A tryptophan on a strand near the end of the chain is the most distinctive residue of this site on BaeR, a transcriptional regulatory protein from Lachnospiraceae. The binder is a nanobody, numbered sequentially along its chain. All structures and binding effects here come from computation, not measurement.

Target: MVGKSECTVTPTEFRLLKILAENKGKLLTYDVLLEQLWDCNGQFVDKHTLAVNINRLRKKIEDAEHKYISNVYGMGYQWVG

Starting nanobody: QVQLVESGGGLVQAGGSLRLSCAASGYISSHYIMGWFRQAPGKEREGVAAMFWGNGKALYADSVKGRFTISRDKGKNTVYLQMDSLKPEDTATYYCAAIDTGPGGDGEFQWGQGTQVTVSS

Folding the sequences together gives this model.
Amino acid sequence: MVGKSECTVTPTEFRLLKILAENKGKLLTYDVLLEQLWDCNGQFVDKHTLAVNINRLRKKIEDAEHKYISNVYGMGYQWVG
Amino acid sequence: QVQLVESGGGLVQAGGSLRLSCAASGYISSHYIMGWFRQAPGKEREGVAAMFWGNGKALYADSVKGRFTISRDKGKNTVYLQMDSLKPEDTATYYCAAIDTGPGGDGEFQWGQGTQVTVSS
């Protein structure tokens, strides 16, 4: 069982996965992603918090042979995978 | 487009187990992500578990880690959700979902019709 490929994801990370996958190949700008992630429970999500969640998701789903999420520098993120 | 048929739902006492199955008709490429979402009355549909079809990587929501296990049988084009140590809070309609993220896919989720899981205390 050593080396089993499984991870736990937070609700925000799961939502990011869904949004990016269902818009594969499209640039999702910071503003679009922040709007989708700014929840109705009153928590503010900014560009820095978005980047943290993207990086955490990438660490959980990507490896040397599987890259799914691309940073489009200065603009947003894209599912490339 | 694939079509998804869920089975295995039912009524179970707290602490019990169920195994959900989702059979896909049609071609499943290595670029698919397949998984399970659930929706309780009055709540939004939430992700439960997901699997990258090609490499078998599994992701779990915090609330089910250690209790639920997603697996696949590539020969039968089927994904499973083994649900152990069930709690009343797990009561929901469970939906199988699939999306082809590859170059030939249209990027749209395909959803099953749903199967009811009811956990009594």

At the start, binder CDR2 and the adjoining framework pair with the target strand around C7 and V9. CDR3 reaches target helix residues K18, A21 and E22 and loop residue K24, while binder I33, F52 and T101 meet the tryptophan, W79. Every change is made in the template, the best nanobody so far.

## Mutant 1: L59K

L59, in CDR2, rests against target V9 and I61. Versus the template, L59K is predicted to be a far weaker binder. No reliable pose emerges, probably because a charge suits this hydrophobic patch poorly.

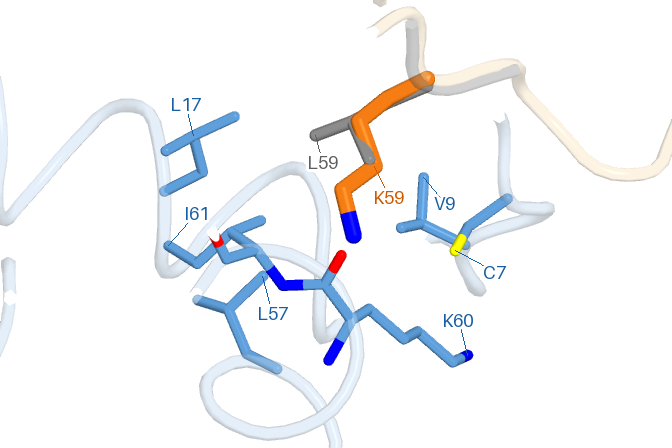
L59K near target C7, V9, L17 and I61, with the old side chain gray, the new one orange and target residues blue. In every panel, a dashed line is a polar contact in that particular model; the description keeps to bonds found in a majority of the models.

## Mutant 2: G56D/D100Y

G56 in CDR2 and D100 in CDR3 only graze target S5 and K24, respectively. When G56D/D100Y is introduced, modelled binding is essentially unchanged. Both replacements stay peripheral, which may explain the tolerance, and the template is kept.

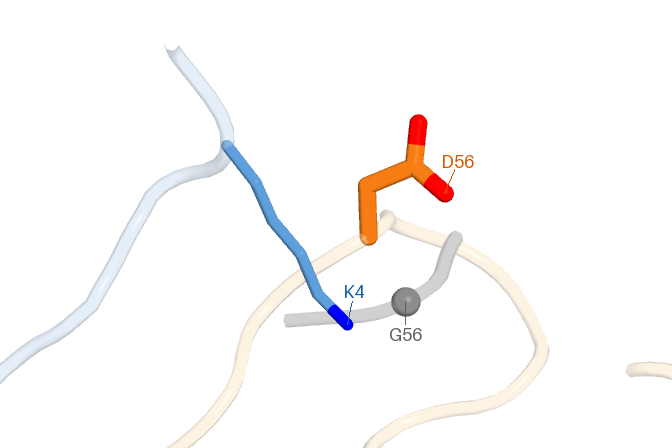
G56D beside target K4.

## Mutant 3: F52M/I99V/G102R

F52, in CDR2, lies against target I61, Y68 and W79. In CDR3, I99 contacts target A21 and E22, and the G102 backbone hydrogen-bonds to target K24. The computed verdict on F52M/I99V/G102R is greatly reduced binding. The pose becomes uncertain; lost hydrophobic packing is plausible, but no single change can be blamed.

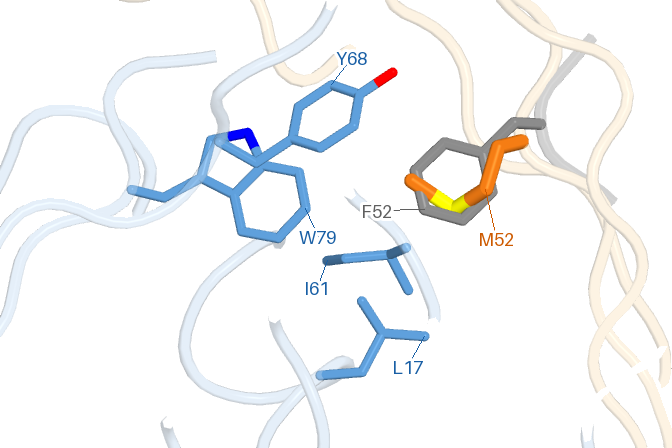
F52M among target L17, I61, Y68 and W79.

## Mutant 4: L59I

Leucine 59 contacts target V9 and I61. As a result of L59I, predicted affinity is neither gained nor lost. Isoleucine keeps V9 and trades I61 for target C7, F14 and L17, so an equally large aliphatic group apparently serves as well. The template retains leucine.

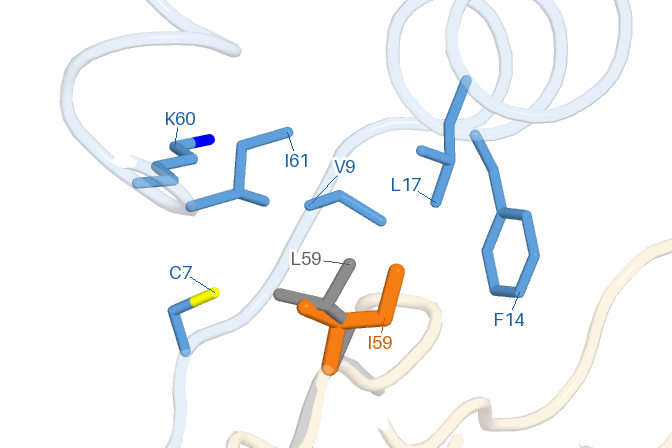
L59I among target C7, V9, F14, L17 and I61.

## Mutant 5: K57R

K57, in CDR2, leans on target S5 and I61. Against the template, K57R is predicted to bind about equally well. Arginine adds a salt bridge to target D63 and hydrogen bonds to the target backbone at K4 and I61. Their gain may be offset by the cost of shedding water, and lysine stays.

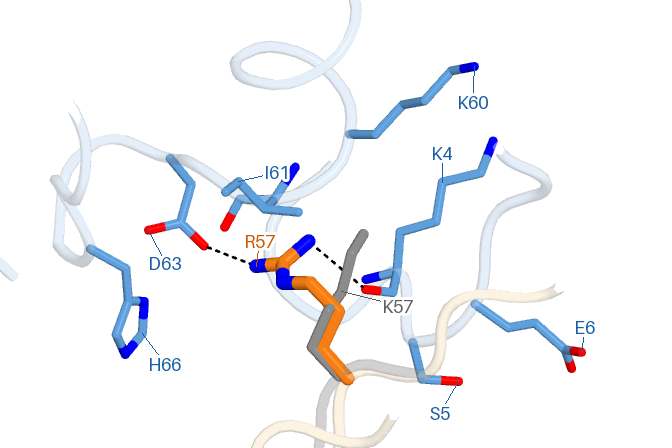
K57R near target K4, S5, I61 and D63.

## Mutant 6: G56P/G102V/D106N

G56 skims target S5; in CDR3, G102 hydrogen-bonds through its backbone to target K24, which D106 only brushes. With G56P/G102V/D106N, modelled binding is weakened. The K24 bond passes to the backbones of binder N106 and D100. Replacing flexible glycines may strain the loops, though the contacts do not settle the cause.

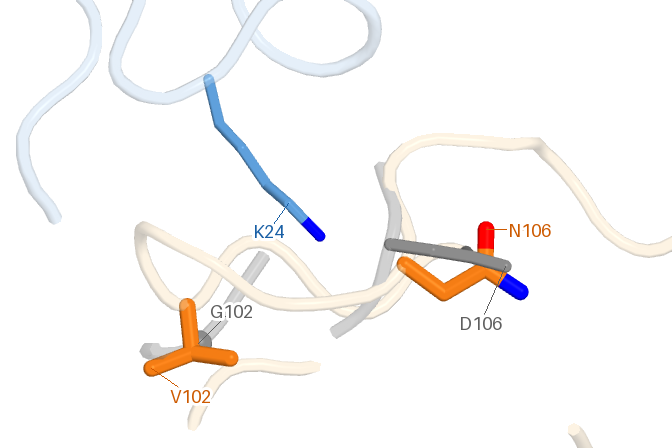
G102V and D106N beside target K24.

## Mutant 7: G105N/F109L

In CDR3, the G105 backbone bonds to target K24, and F109 lies along target K18 and E22. The predicted verdict on G105N/F109L is improved binding, making this the new template. Both positions keep their partners, and the binder D100 backbone now bonds to K24 too. Leucine may fit the helix better, but neither change is tested alone.

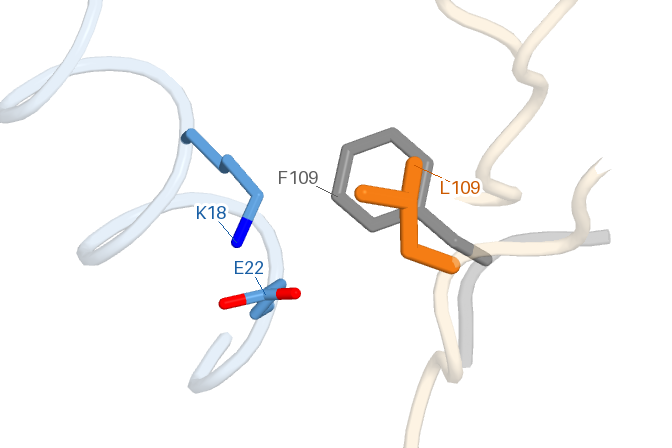
F109L against target K18 and E22.

## Mutant 8: G56M/L59F/G107P

L59 contacts target V9 and I61, whereas G56 grazes target S5, and G107, in CDR3, target E22 and K24. Following G56M/L59F/G107P, much predicted affinity is lost. No dependable complex is found. Phenylalanine could crowd the patch, or proline could distort CDR3.

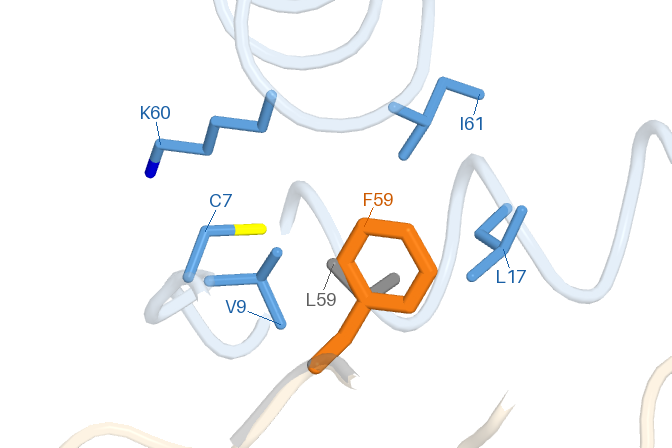
L59F near target C7, V9, L17 and I61.

## Mutant 9: N55R/A58T/G102E

In CDR2, N55 touches target H66, while A58 pairs with the target backbone at S5 and C7 and touches E6. G102 bonds to target K24. Versus the template, N55R/A58T/G102E is predicted to be the stronger binder, and replaces it.

R55 keeps H66, forms a salt bridge with target D63, and hydrogen-bonds to target Y68 and the I61 backbone. T58 preserves the strand pairing, and the K24 bond shifts from position 102 to the binder G107 backbone. The arginine network is an attractive explanation, but its contribution is not isolated.

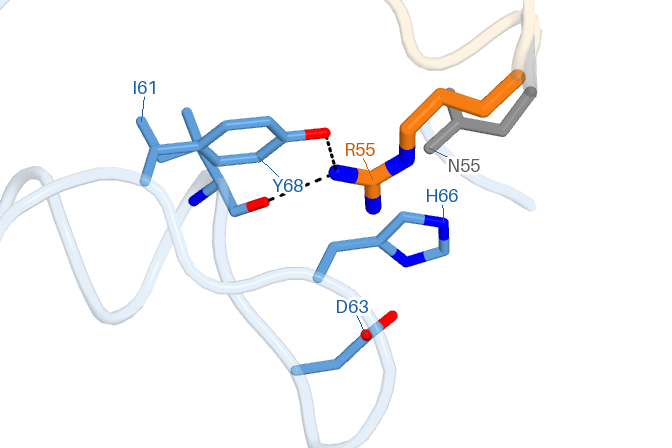
N55R among target I61, D63, H66 and Y68.

## Mutant 10: L109H

L109 lies along target K18 and E22. When L109H is introduced, computed binding is severely weakened. Histidine keeps E22 but loses K18. The hydrocarbon stems of these charged residues seem to prefer a nonpolar partner, such as leucine or the earlier phenylalanine.

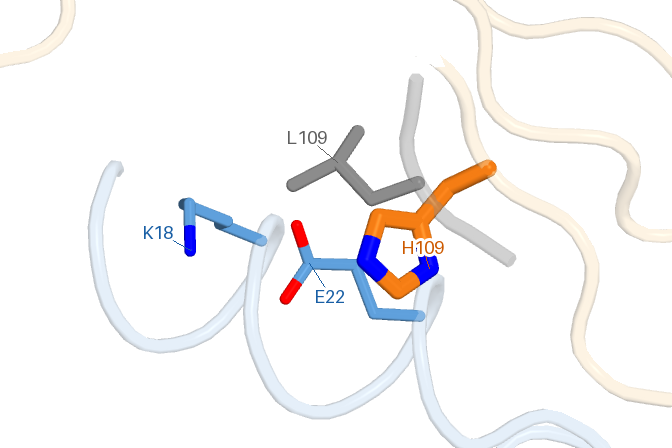
L109H beside target K18 and E22.

## Mutant 11: F52I

F52 spans target I61, Y68 and W79. The modelled verdict on F52I is sharply reduced binding. Isoleucine reaches only Y68, suggesting that hydrophobicity is insufficient without the length and flat face of the ring.

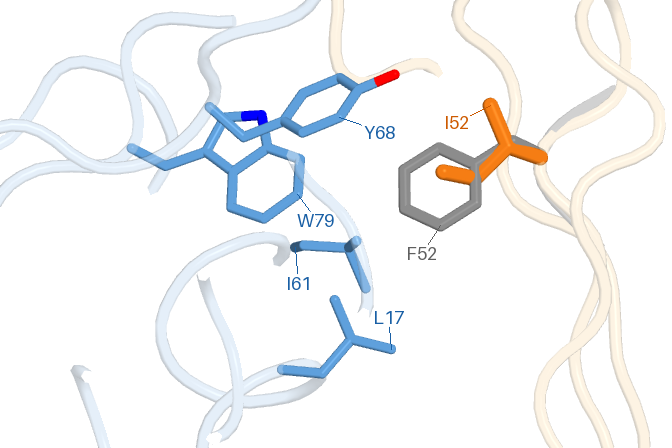
F52I among target L17, I61, Y68 and W79.

## Mutant 12: D100W

The D100 backbone hydrogen-bonds to target K24. As a result of D100W, predicted affinity falls steeply. Tryptophan finds no lasting partner, and binder G107 also lets go of K24. Tyrosine was tolerated here in mutant 2, before these bonds formed, so the present loop conformation may be less accommodating.

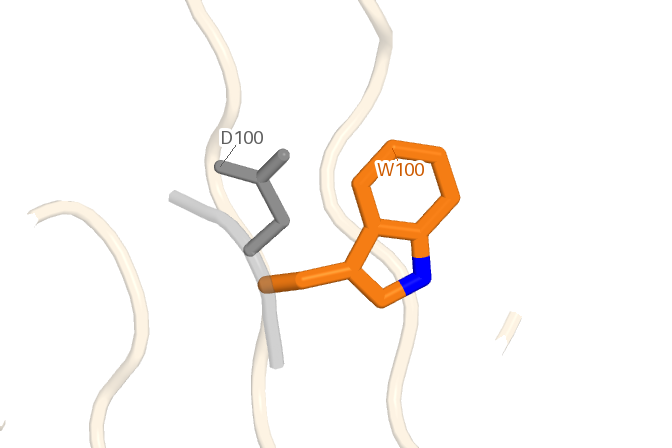
D100W, with no target residue close enough to draw.

## Mutant 13: I99E/P103Q

In CDR3, I99 contacts target A21 and E22, and P103 rests on target V80. Compared with the template, I99E/P103Q is expected to bind far more weakly. Its placement is unresolved. Repulsion from E22 and loss of the rigid proline are both possible causes.

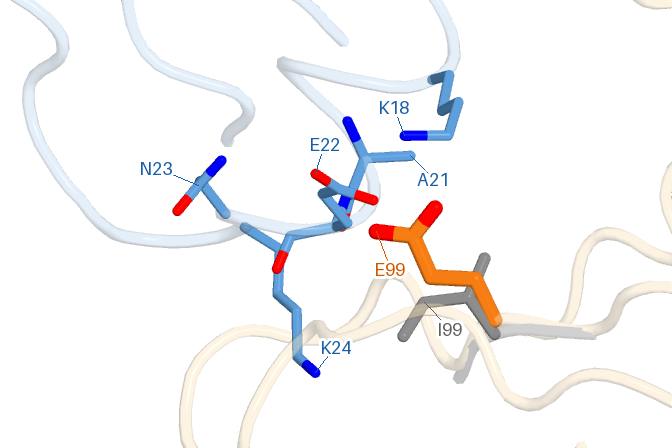
I99E near target K18, A21, E22 and K24, on the target's helix and adjoining loop.

## Mutant 14: G56H/L59T/T101V

G56 brushes target S5, L59 meets target V9 and I61, and T101, in CDR3, lies against target W79. With G56H/L59T/T101V, predicted binding is greatly weakened. No convincing pose remains. Threonine may be too small and polar for position 59, though the other changes could contribute.

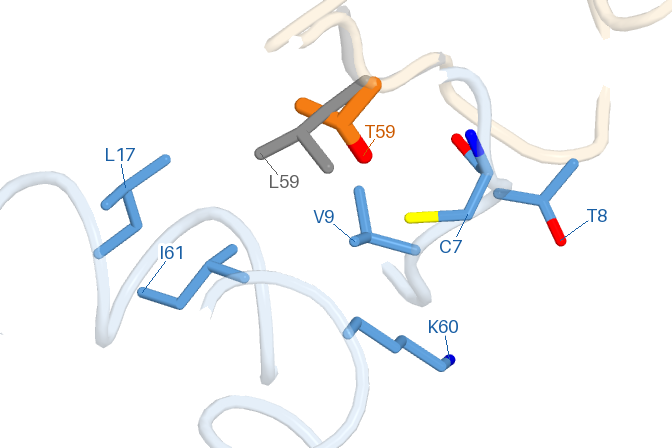
L59T near target C7, V9, L17 and I61.

## Mutant 15: R55G/L59V/E102R

R55 engages target I61, D63, H66 and Y68, L59 covers target V9 and I61, and E102 grazes target K24. The computed verdict on R55G/L59V/E102R is much reduced binding. The nanobody cannot be placed reliably. Removing the arginine network, shrinking residue 59 and bringing positive charge near K24 could each matter.

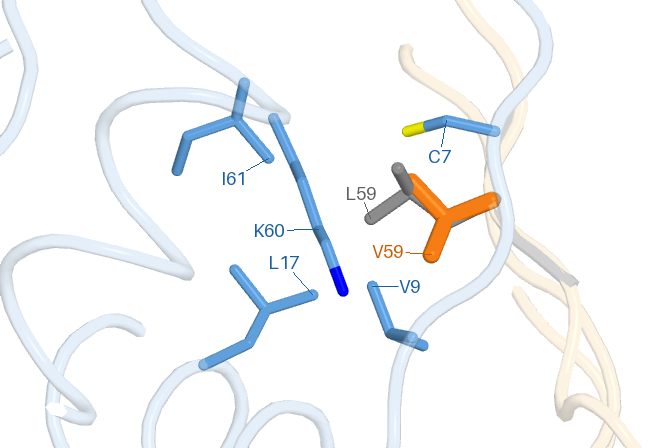
L59V near target C7, V9, L17 and I61.

## Mutant 16: G104R

G104, in CDR3, has no persistent contact with the target. As a result of G104R, predicted affinity is gained, and this becomes the template. Arginine has no steady partner either, but the binder T101 backbone gains a hydrogen bond to target W79, while binder N105 loses its bond to target K24. The benefit may be indirect, through loop shape.

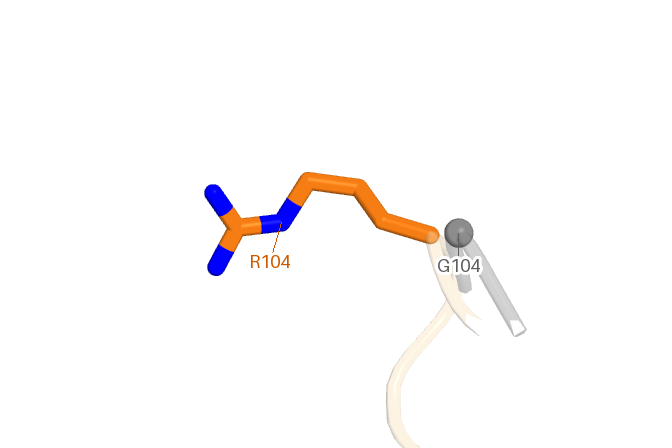
G104R, with no target residue close enough to draw.

## Mutant 17: P103K

P103 sits against target V80. Versus the template, P103K is predicted to be the weaker binder by far. Lysine leaves V80 and only brushes target K24, and the backbone bonds from binder T101 and G107 to target W79 and K24 disappear. Proline probably braces the loop as well as supplying a nonpolar contact.

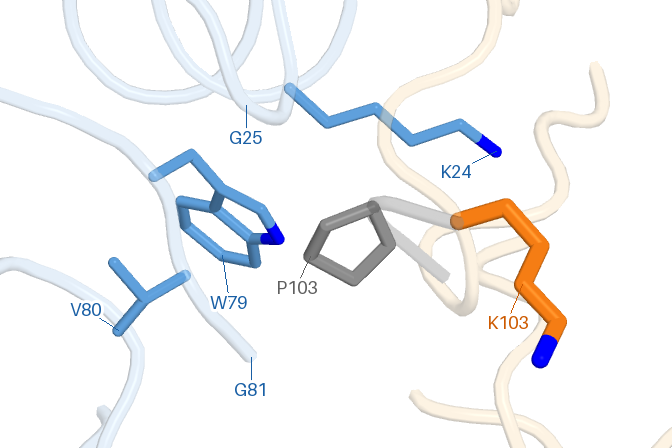
P103K near target K24, G25, W79 and V80.

## Mutant 18: F52Y/K57I

F52 contacts target I61, Y68 and W79; K57 touches target S5 and hydrogen-bonds to the target K60 backbone. When F52Y/K57I is introduced, modelled binding is drastically weakened. No trustworthy pose results. The added hydroxyl may not fit, and isoleucine cannot make lysine's side-chain hydrogen bond, but the effects are inseparable.

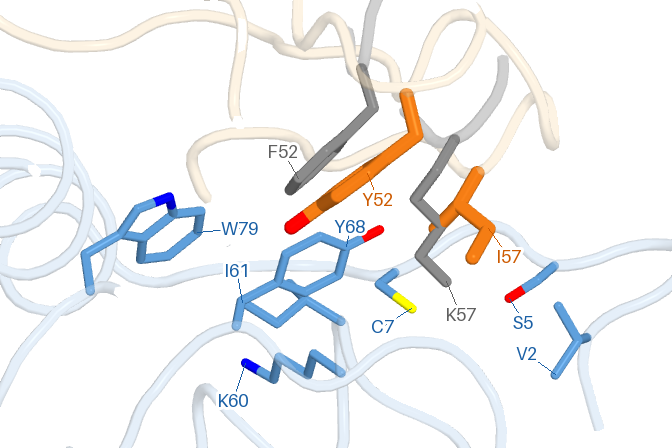
F52Y and K57I near target S5, K60, I61, Y68 and W79.

## The resulting design

The best design is mutant 16, carrying N55R/A58T/G102E/G104R/G105N/F109L. It is predicted to bind far better than the starting nanobody, with a confidently modelled interface.

Final nanobody: QVQLVESGGGLVQAGGSLRLSCAASGYISSHYIMGWFRQAPGKEREGVAAMFWGRGKTLYADSVKGRFTISRDKGKNTVYLQMDSLKPEDTATYYCAAIDTEPRNDGELQWGQGTQVTVSS

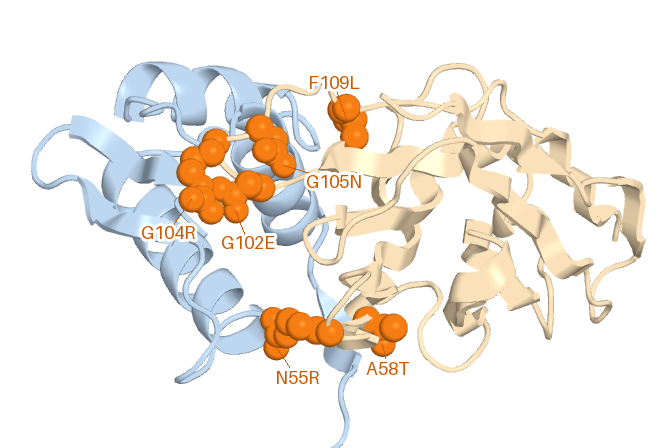
The final complex, with the target pale blue, the binder pale orange and side chains that differ from the start as orange spheres.

## What the target asks of a binder

The predictions favor backbone pairing of binder residues 58 and 60 with target S5, C7 and V9, flanked by well-fitted hydrophobic groups. Position 59 suits leucine or isoleucine against the V9 patch, and position 52 suits phenylalanine against target I61, Y68 and W79. Nonpolar side chains at binder 99 and 109 cover the target helix at K18, A21 and E22.

Around this core, the models favor proline at binder 103 against target V80 and a CDR3 backbone able to bond to target K24 and W79. Arginine at binder 55 complements target D63, although it arrives only alongside other changes. Binder 57 accepts lysine or arginine, and arginine at 104 appears to help indirectly.

The predictions argue against lysine at binder 59 or 103, isoleucine at 52, histidine at 109 and tryptophan at 100. They also caution that additional polar contacts need not mean stronger binding.